Side-Chain Changes in a Nanobody Against a Pandoraea TonB Family Protein

An arginine, long and positively charged, sits where a loop runs into a strand in the target, a TonB family protein from Pandoraea (the sequence may cover only one domain). A nanobody was mutated against this protein, and each variant was built on and compared with the best design so far, called the incumbent. Binding was never measured: all structures and outcomes here were computed.

Target sequence: MKLDDDKLATVFCQTPKPIYPREWADAGERGVVKILLVVSASEGVVDAKVEKSSGFSRLDAVALASAKTVRCEVKGDASPVQRFAVSMPMTFDFQ

Starting nanobody: EVQLVESGGGLVQAGESLRLSCAASGSTFSIFVMGWYRQPPGKQREGVAAITIGGRTDYAESVKGRFAISKANAKNTVYLQMNSLRPEDTAVYYCKVDTTERPYWGQGTQVTVSS

Predicted complex (target, then binder):
């Protein structure tokens, strides 16, 4: 089915590198944070939120902060107000 | 599923204002953007305004400074305040809601601006 009012586009995002101090891992704070990125073709990441918490607030916070700085590229034809969702898991583990 | 109810269109004279609203119901927890598109007579549908879950707004250049998008989070409702309307703003206006699963479109509301 062809939707004339939505243009096809592909979104590519760099992998973020959040801060993960050794003392947090030593304290047993580990896990995965899922971040939902909202991406525009002209500006990249324009919004973000924690989609699924790791259970540790400071892991969630550094994941979210890192995600807001991620460079994303939209390939294809997109309107200036069109937005894309990218689900980005971030793993915090030294094992 | 998401259902959309649009309202607020009509016939106005140039320079006047209208406010459109679009209420989303159903499985609304995965909404990440709400916005407005319009289709002028004989032209392709074009984006007008969008607002993200965090409140970030963006506008088509042709409406910037005249139109304002806002939302009421508790009601899953998006509004488009349209000021200083011009005949070229005449179009069918569509609410669009983007969820992580798929987009949903309203059925459209006619806005007609006479000179």
């Amino acid at each position: 089915m062809k939707l004339d009012d939505d243009k096809l586009a592909t979104v590519f995002c760099q992998t973020p590198k959040p801060i993960y101090p050794r003392e947090w891992a030593d304290a047993g704070e580990r896990g995965v944070v899922k971040i939902l990125l909202v991406v525009s073709a002209s500006e990249g990441v324009v919004d973000a939120k924690v989609e699924k918490s790791s259970g540790f607030s400071r892991l969630d916070a550094v994941a979210l902060a890192s995600a807001k700085t991620v460079r994303c590229e939209v390939k294809g034809d997109a309107s200036p107000v069109q937005r894309f969702a990218v689900s980005m898991p971030m793993t915090f583990d030294f094992q | 599923e998401v259902q959309l109810v649009e309202s607020g269109g009509g016939l106005v004279q140039a320079g006047e204002s209208l406010r459109l609203s679009c209420a989303a119901s159903g499985s609304t927890f995965s909404i990440f953007v709400m916005g407005w598109y319009r289709q002028p007579p004989g032209k392709q549908r074009e984006g007008v305004a969008a607002i993200t879950i965090g409140g970030r707004t963006d506008y088509a250049e042709s409406v910037k400074g005249r139109f304002a998008i806002s939302k009421a989070n508790a009601k899953n409702t998006v509004y488009l305040q349209m000021n200083s309307l011009r005949p070229e703003d005449t179009a069918v206006y569509y609410c669009k809601v983007d969820t992580t699963e798929r987009p949903y479109w309203g059925q459209g509301t006619q806005v007609t601006v006479s000179s």

Numbering runs sequentially along each chain and follows no antibody scheme. The starting nanobody, the first incumbent, could not be placed on the target with confidence.

1. Variant F29Y+R56Y showed a predicted loss in affinity. Binder Phe29 in CDR1 gained a hydroxyl group, while binder Arg56 in CDR2 exchanged its positive charge for an aromatic ring. Neither parent nor variant had a reliable pose, so no contact could explain the loss, and the pair was dropped.

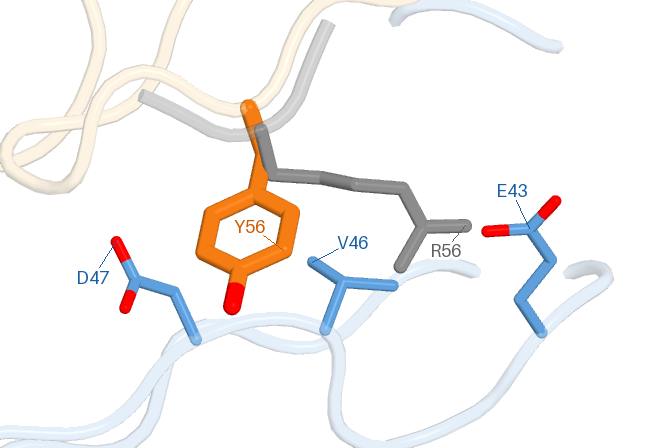
R56Y near target Glu43, Val46 and Asp47, with the old side chain in gray, the new one in orange and target residues in blue. Throughout, dashed lines are the polar contacts of just the one model drawn; the description keeps to bonds found in a majority of the models.

2. Mutated by T52Q+P103D, the binder was expected to bind less strongly. The first mutation lengthened a small polar side chain in CDR2, and the second replaced a rigid CDR3 proline with an acid. Placement remained uncertain, and neither was kept.

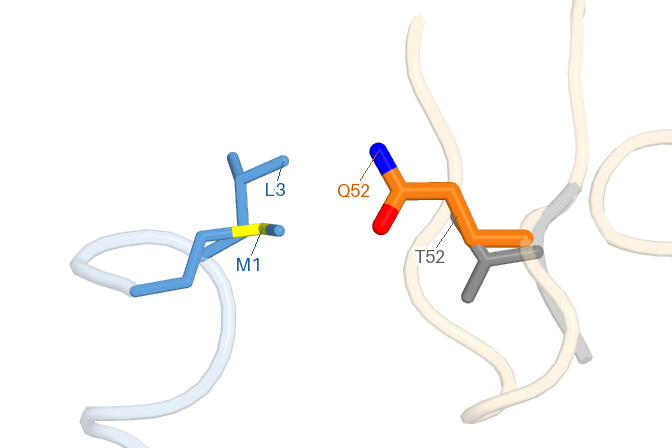
T52Q near target Met1 and Leu3, with the old binder laid onto the new pose.

3. After V33W, modelled binding moved downward. A compact valine in the binder's CDR1 became the largest aromatic residue. The added bulk produced no dependable interface, and Val33 stayed.

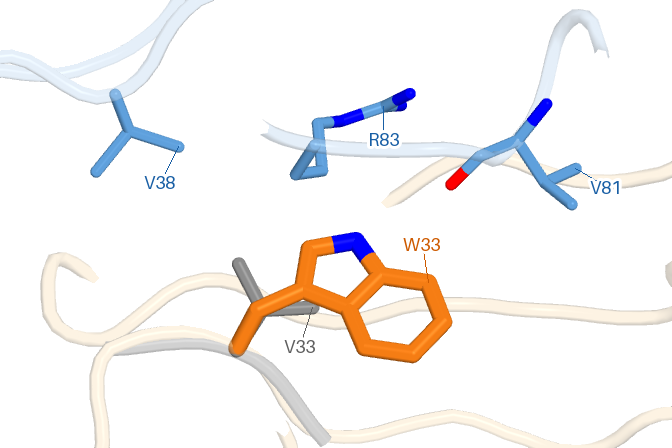
V33W with target Val38, Val81 and Arg83.

4. For A50V+G54K, the prediction was weaker binding than the incumbent's. Both mutations enlarged small CDR2 residues, and the lysine also added charge while removing glycine's backbone freedom. Without a settled pose the cause was unclear, and both were discarded.

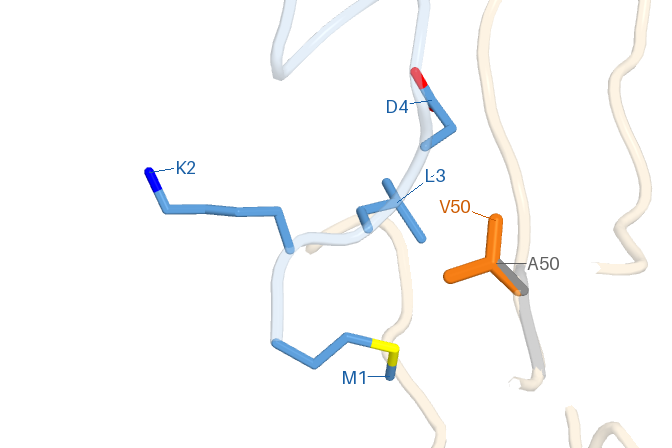
A50V near target Met1, Lys2, Leu3 and Asp4, with the old binder laid onto the new pose.

5. Variant I53L+G54F gave a drop in computed affinity. Leucine shifted the branch point of binder residue 53, and phenylalanine put a ring on its CDR2 neighbor. The extra hydrophobic surface did not fix the binder's position, and the incumbent stood.

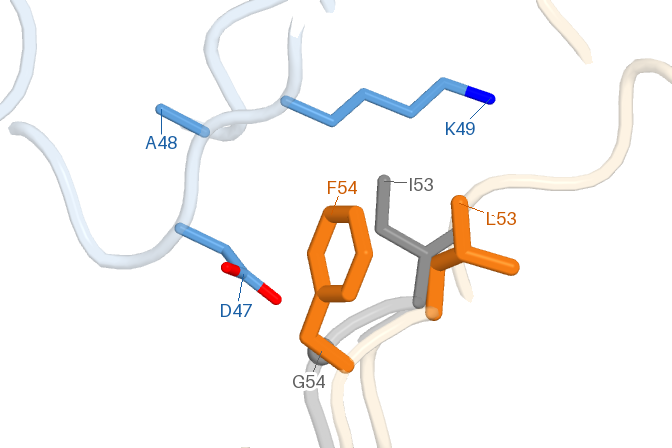
I53L+G54F with target Asp47, Ala48 and Lys49.

6. With F32R, the binder was predicted to hold the target less tightly. A flat, nonpolar ring in CDR1 gave way to a flexible cation. No trustworthy contacts emerged to account for the result, and binder Phe32 was retained.

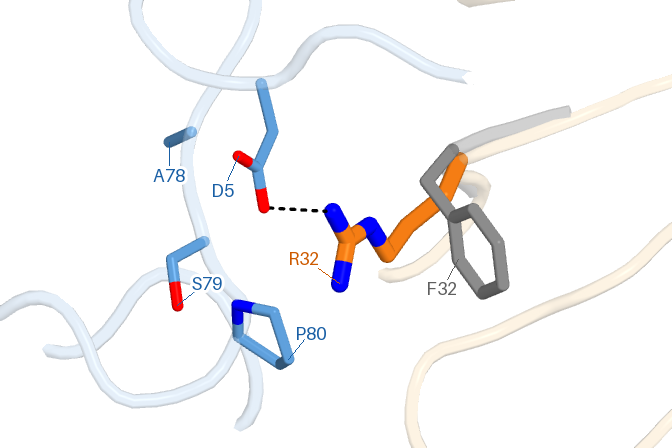
F32R near target Asp5, Ala78, Ser79 and Pro80, with the old binder laid onto the new pose.

7. Following F32V+Y59L, predicted binding fell. Two binder aromatics, one in CDR1 and one in CDR2, became smaller aliphatic residues. The pose was still unresolved, neither mutation could be blamed alone, and the pair was set aside.

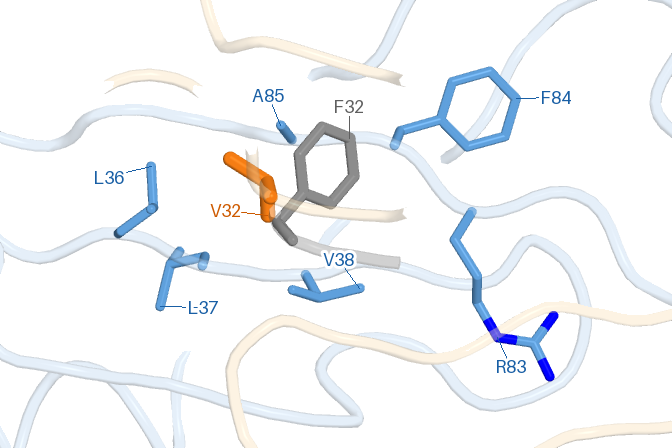
F32V with target Leu36, Val38, Arg83, Phe84 and Ala85.

8. The mutation F32L was predicted to weaken binding. Leucine kept this CDR1 position hydrophobic but lacked the ring, and it was not adopted. Arginine, valine and leucine had now all appeared in poorer variants, which hinted that the ring mattered, although no reliable pose showed why.

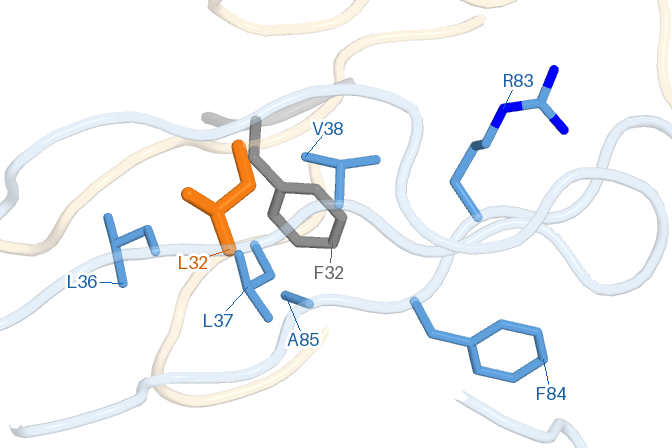
F32L with target Leu36, Val38, Arg83, Phe84 and Ala85.

9. Variant F29I registered a loss in modelled affinity. It traded the binder's other CDR1 phenylalanine for a branched aliphatic side chain. The complex stayed too uncertain to interpret, and the starting nanobody remained the incumbent.

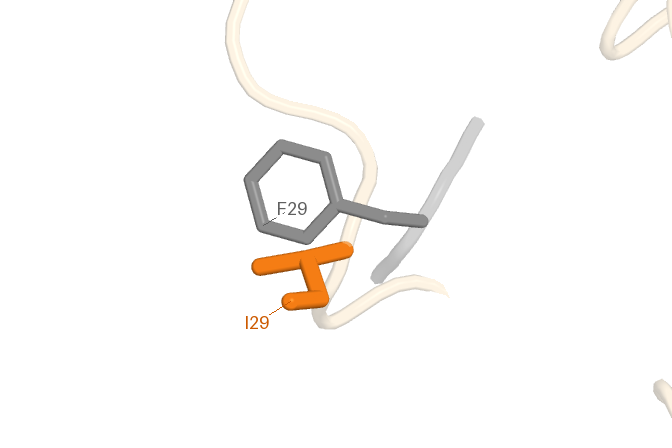
I29 after the F29I mutation, with no target residue close enough to be drawn.

10. Carrying I53F, the binder was expected to bind far more strongly. Where the isoleucine design had found no definite seat, the variant settled with CDR2 residue Phe53 against target Val38, Asp47, Ala48 and Lys49. These strand residues offer a partly nonpolar surface, since even aspartate and lysine have carbon atoms beneath their charged tips. A broad, flat ring probably covered that surface better than a branched chain could. This single mutation was carried forward in a new incumbent.

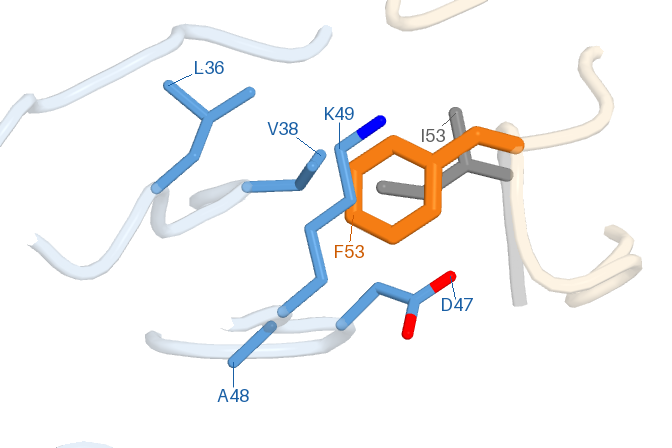
I53F with target Leu36, Val38, Asp47, Ala48 and Lys49.

11. After V33A+R56N, computed binding rose. In CDR1, binder Ala33 lay against target Arg83, as the valine had. In CDR2, binder Asn56 kept contact with target Val46 but lost the hydrogen bond that arginine had made to its backbone. Elsewhere, binder Arg45 gained a hydrogen bond to the backbone of target Asp4, and binder Thr52 reached target Val38. The smaller side chains may have let the nanobody seat itself better, though neither mutation could be credited separately. Both joined Phe53 in the incumbent.

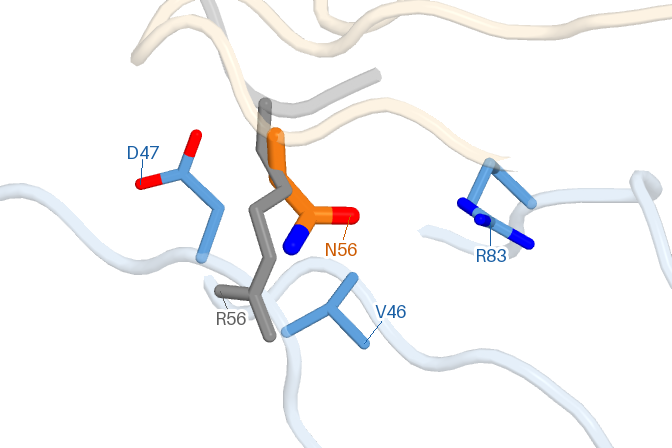
R56N with target Val46, Asp47 and Arg83.

12. For T52H+N56W, the prediction was much weaker binding. Binder Thr52 had fitted among target Val38, Asp47 and Arg83 and hydrogen-bonded to the aspartate, while binder Asn56 had rested on target Val46. With rings at both CDR2 positions, the well-defined pose disappeared. Threonine combines a methyl and a hydroxyl in little space, which suits such mixed surroundings. Crowding was a plausible cause, but it could not be assigned to either mutation, and both were rejected.

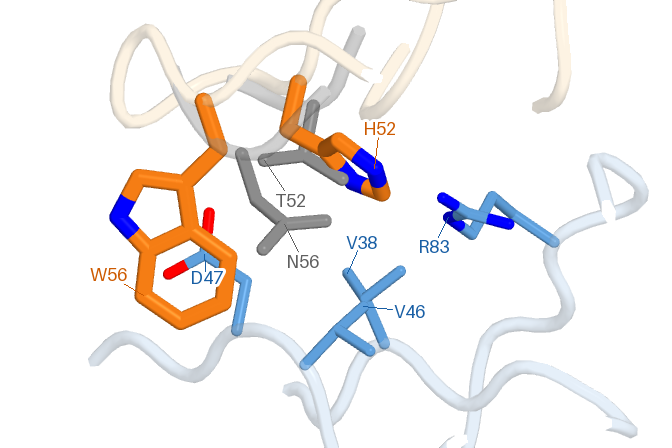
T52H+N56W with target Val38, Val46, Asp47 and Arg83.

13. Variant D58N+Y59I produced a large loss in predicted affinity. In CDR2, binder Asp58 had formed a salt bridge with target Arg83, despite lying near the like charge of target Glu43, whereas binder Tyr59 had only grazed target Val81. The variant could no longer be placed reliably. Neutral asparagine would remove both the attraction and the repulsion, so the salt bridge may have been worth more than the repulsion cost. The loss of the tyrosine could also have contributed. The incumbent was unchanged.

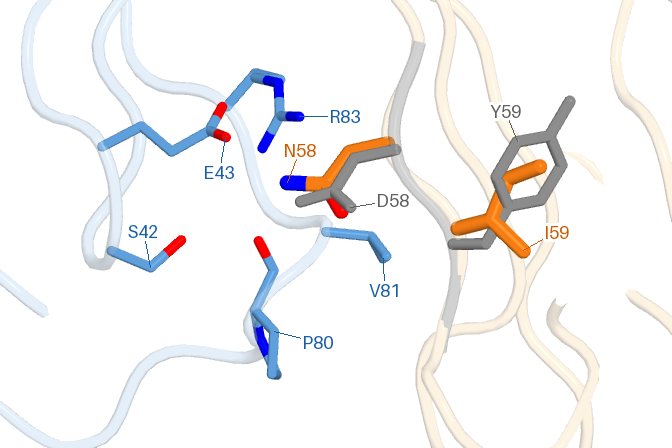
D58N+Y59I near target Glu43, Val81 and Arg83, with the variant laid onto the earlier design's pose.

14. Mutated by F53W, the binder was predicted to bind less strongly. Binder Trp53 still lay on target Asp47, Ala48 and Lys49 but no longer reached target Val38. A new contact between binder Ala50 and target Arg83 did not make up the difference. The larger double ring apparently fitted this patch less closely than the single ring, and Phe53 stayed.

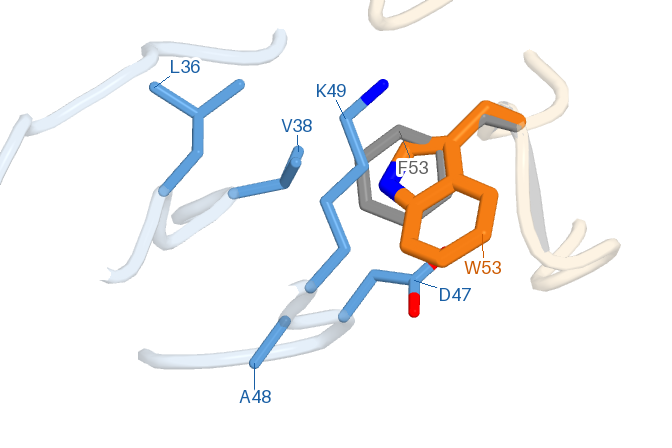
F53W with target Leu36, Val38, Asp47, Ala48 and Lys49.

15. After F32L, now made in the incumbent with a defined pose, modelled binding fell sharply. Binder Phe32 had spanned target Val38, Arg83, Phe84 and Ala85. Leucine kept only Ala85 of these and picked up target Leu36, while binder Ala50 again met target Arg83. An aromatic face can lie along an arginine and cover neighboring nonpolar residues at once, and leucine seemingly lacked the reach and flatness to do so. This agreed with the earlier losses at position 32, and the mutation was dropped.

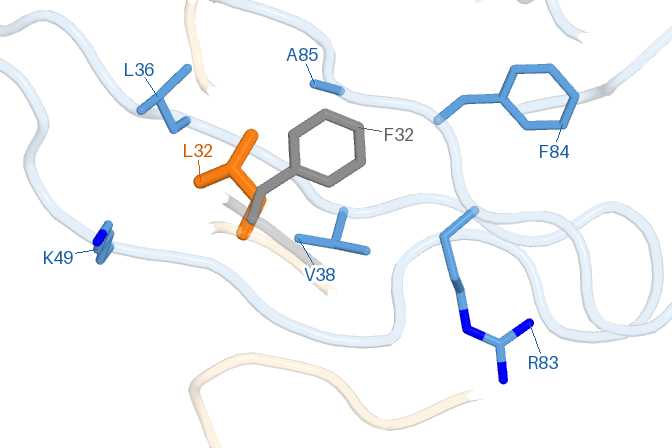
F32L with target Leu36, Val38, Arg83, Phe84 and Ala85.

16. The pair F32L+G55N was predicted to weaken binding greatly. Binder Leu32 again touched only target Leu36 and Ala85, and in CDR2 Asn55 brushed target Asp47 as lightly as glycine had. Binder Asp58 gained contact with target Val81, but three other links vanished: binder Tyr37 to target Val81, binder Arg45 to the backbone of target Asp4, and binder Asn56 to target Val46. Because F32L alone had caused a large predicted loss, the result showed little about G55N except that it offered no rescue. Neither mutation was kept.

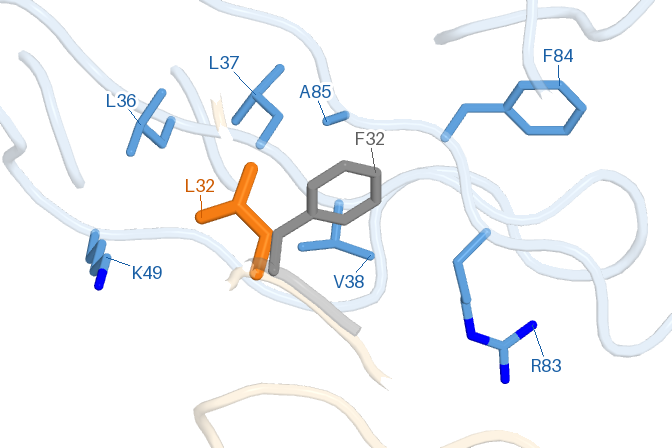
F32L with target Leu36, Val38, Lys49, Arg83, Phe84 and Ala85.

17. Variant F53G showed a steep loss in computed affinity. Glycine removed the binder ring that had covered target Val38, Asp47, Ala48 and Lys49, and the pose became uncertain once more. Taken with the isoleucine, leucine and tryptophan variants, this suggested that the ring anchored the complex and that phenylalanine was the best fit among those tried. The incumbent was retained.

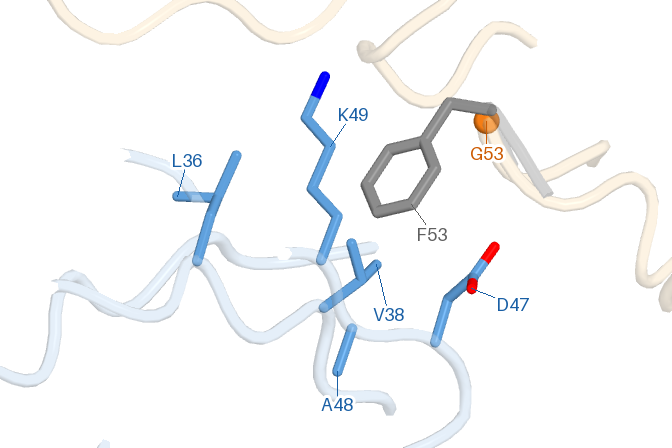
F53G near target Val38, Asp47, Ala48 and Lys49, with the variant laid onto the earlier design's pose.

The best design overall was variant 11, which carried V33A+I53F+R56N. It had a confidently modelled interface and was predicted to bind far better than the starting nanobody.

Final nanobody: EVQLVESGGGLVQAGESLRLSCAASGSTFSIFAMGWYRQPPGKQREGVAAITFGGNTDYAESVKGRFAISKANAKNTVYLQMNSLRPEDTAVYYCKVDTTERPYWGQGTQVTVSS

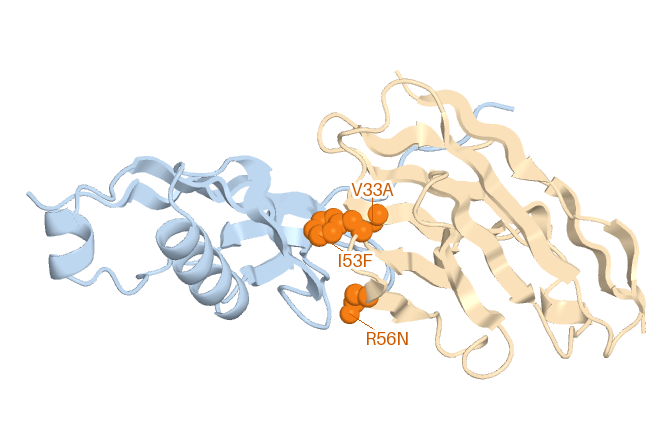
The whole final complex, with the target in pale blue, the binder in pale orange and the side chains that differ from the start as orange spheres.

Against this target, the predictions favored above all two phenylalanines flanking target Val38. Binder Phe53 covered the strand from target Asp47 to Lys49, and binder Phe32 covered target Arg83 to Ala85. Single mutations supported both, and hydrophobicity alone was not enough at either position.

Around the rings, the predictions favored compact side chains and well-placed polar groups, though this evidence came mostly from paired mutations. Binder Ala33 lay against target Arg83, binder Asp58 balanced that arginine's charge, and binder Asn56 rested on target Val46. The binder's Thr52 and the backbone of its Gly54 both hydrogen-bonded to target Asp47.

Further modelled contacts went untested. Binder Arg45, Tyr94 and Lys96 engaged target Asp4, Leu3 and Asp6, respectively, the last through a salt bridge. Binder Tyr37 and Ala50 met target Val81, and binder Thr100 met target Leu36.

The predictions argued against replacing either phenylalanine, adding bulk at binder positions 33, 52, 54 or 56, and neutralizing Asp58 together with replacing Tyr59. They favored two single aromatic rings on the target's strands, small neighbors that leave them room, and an acid facing target Arg83.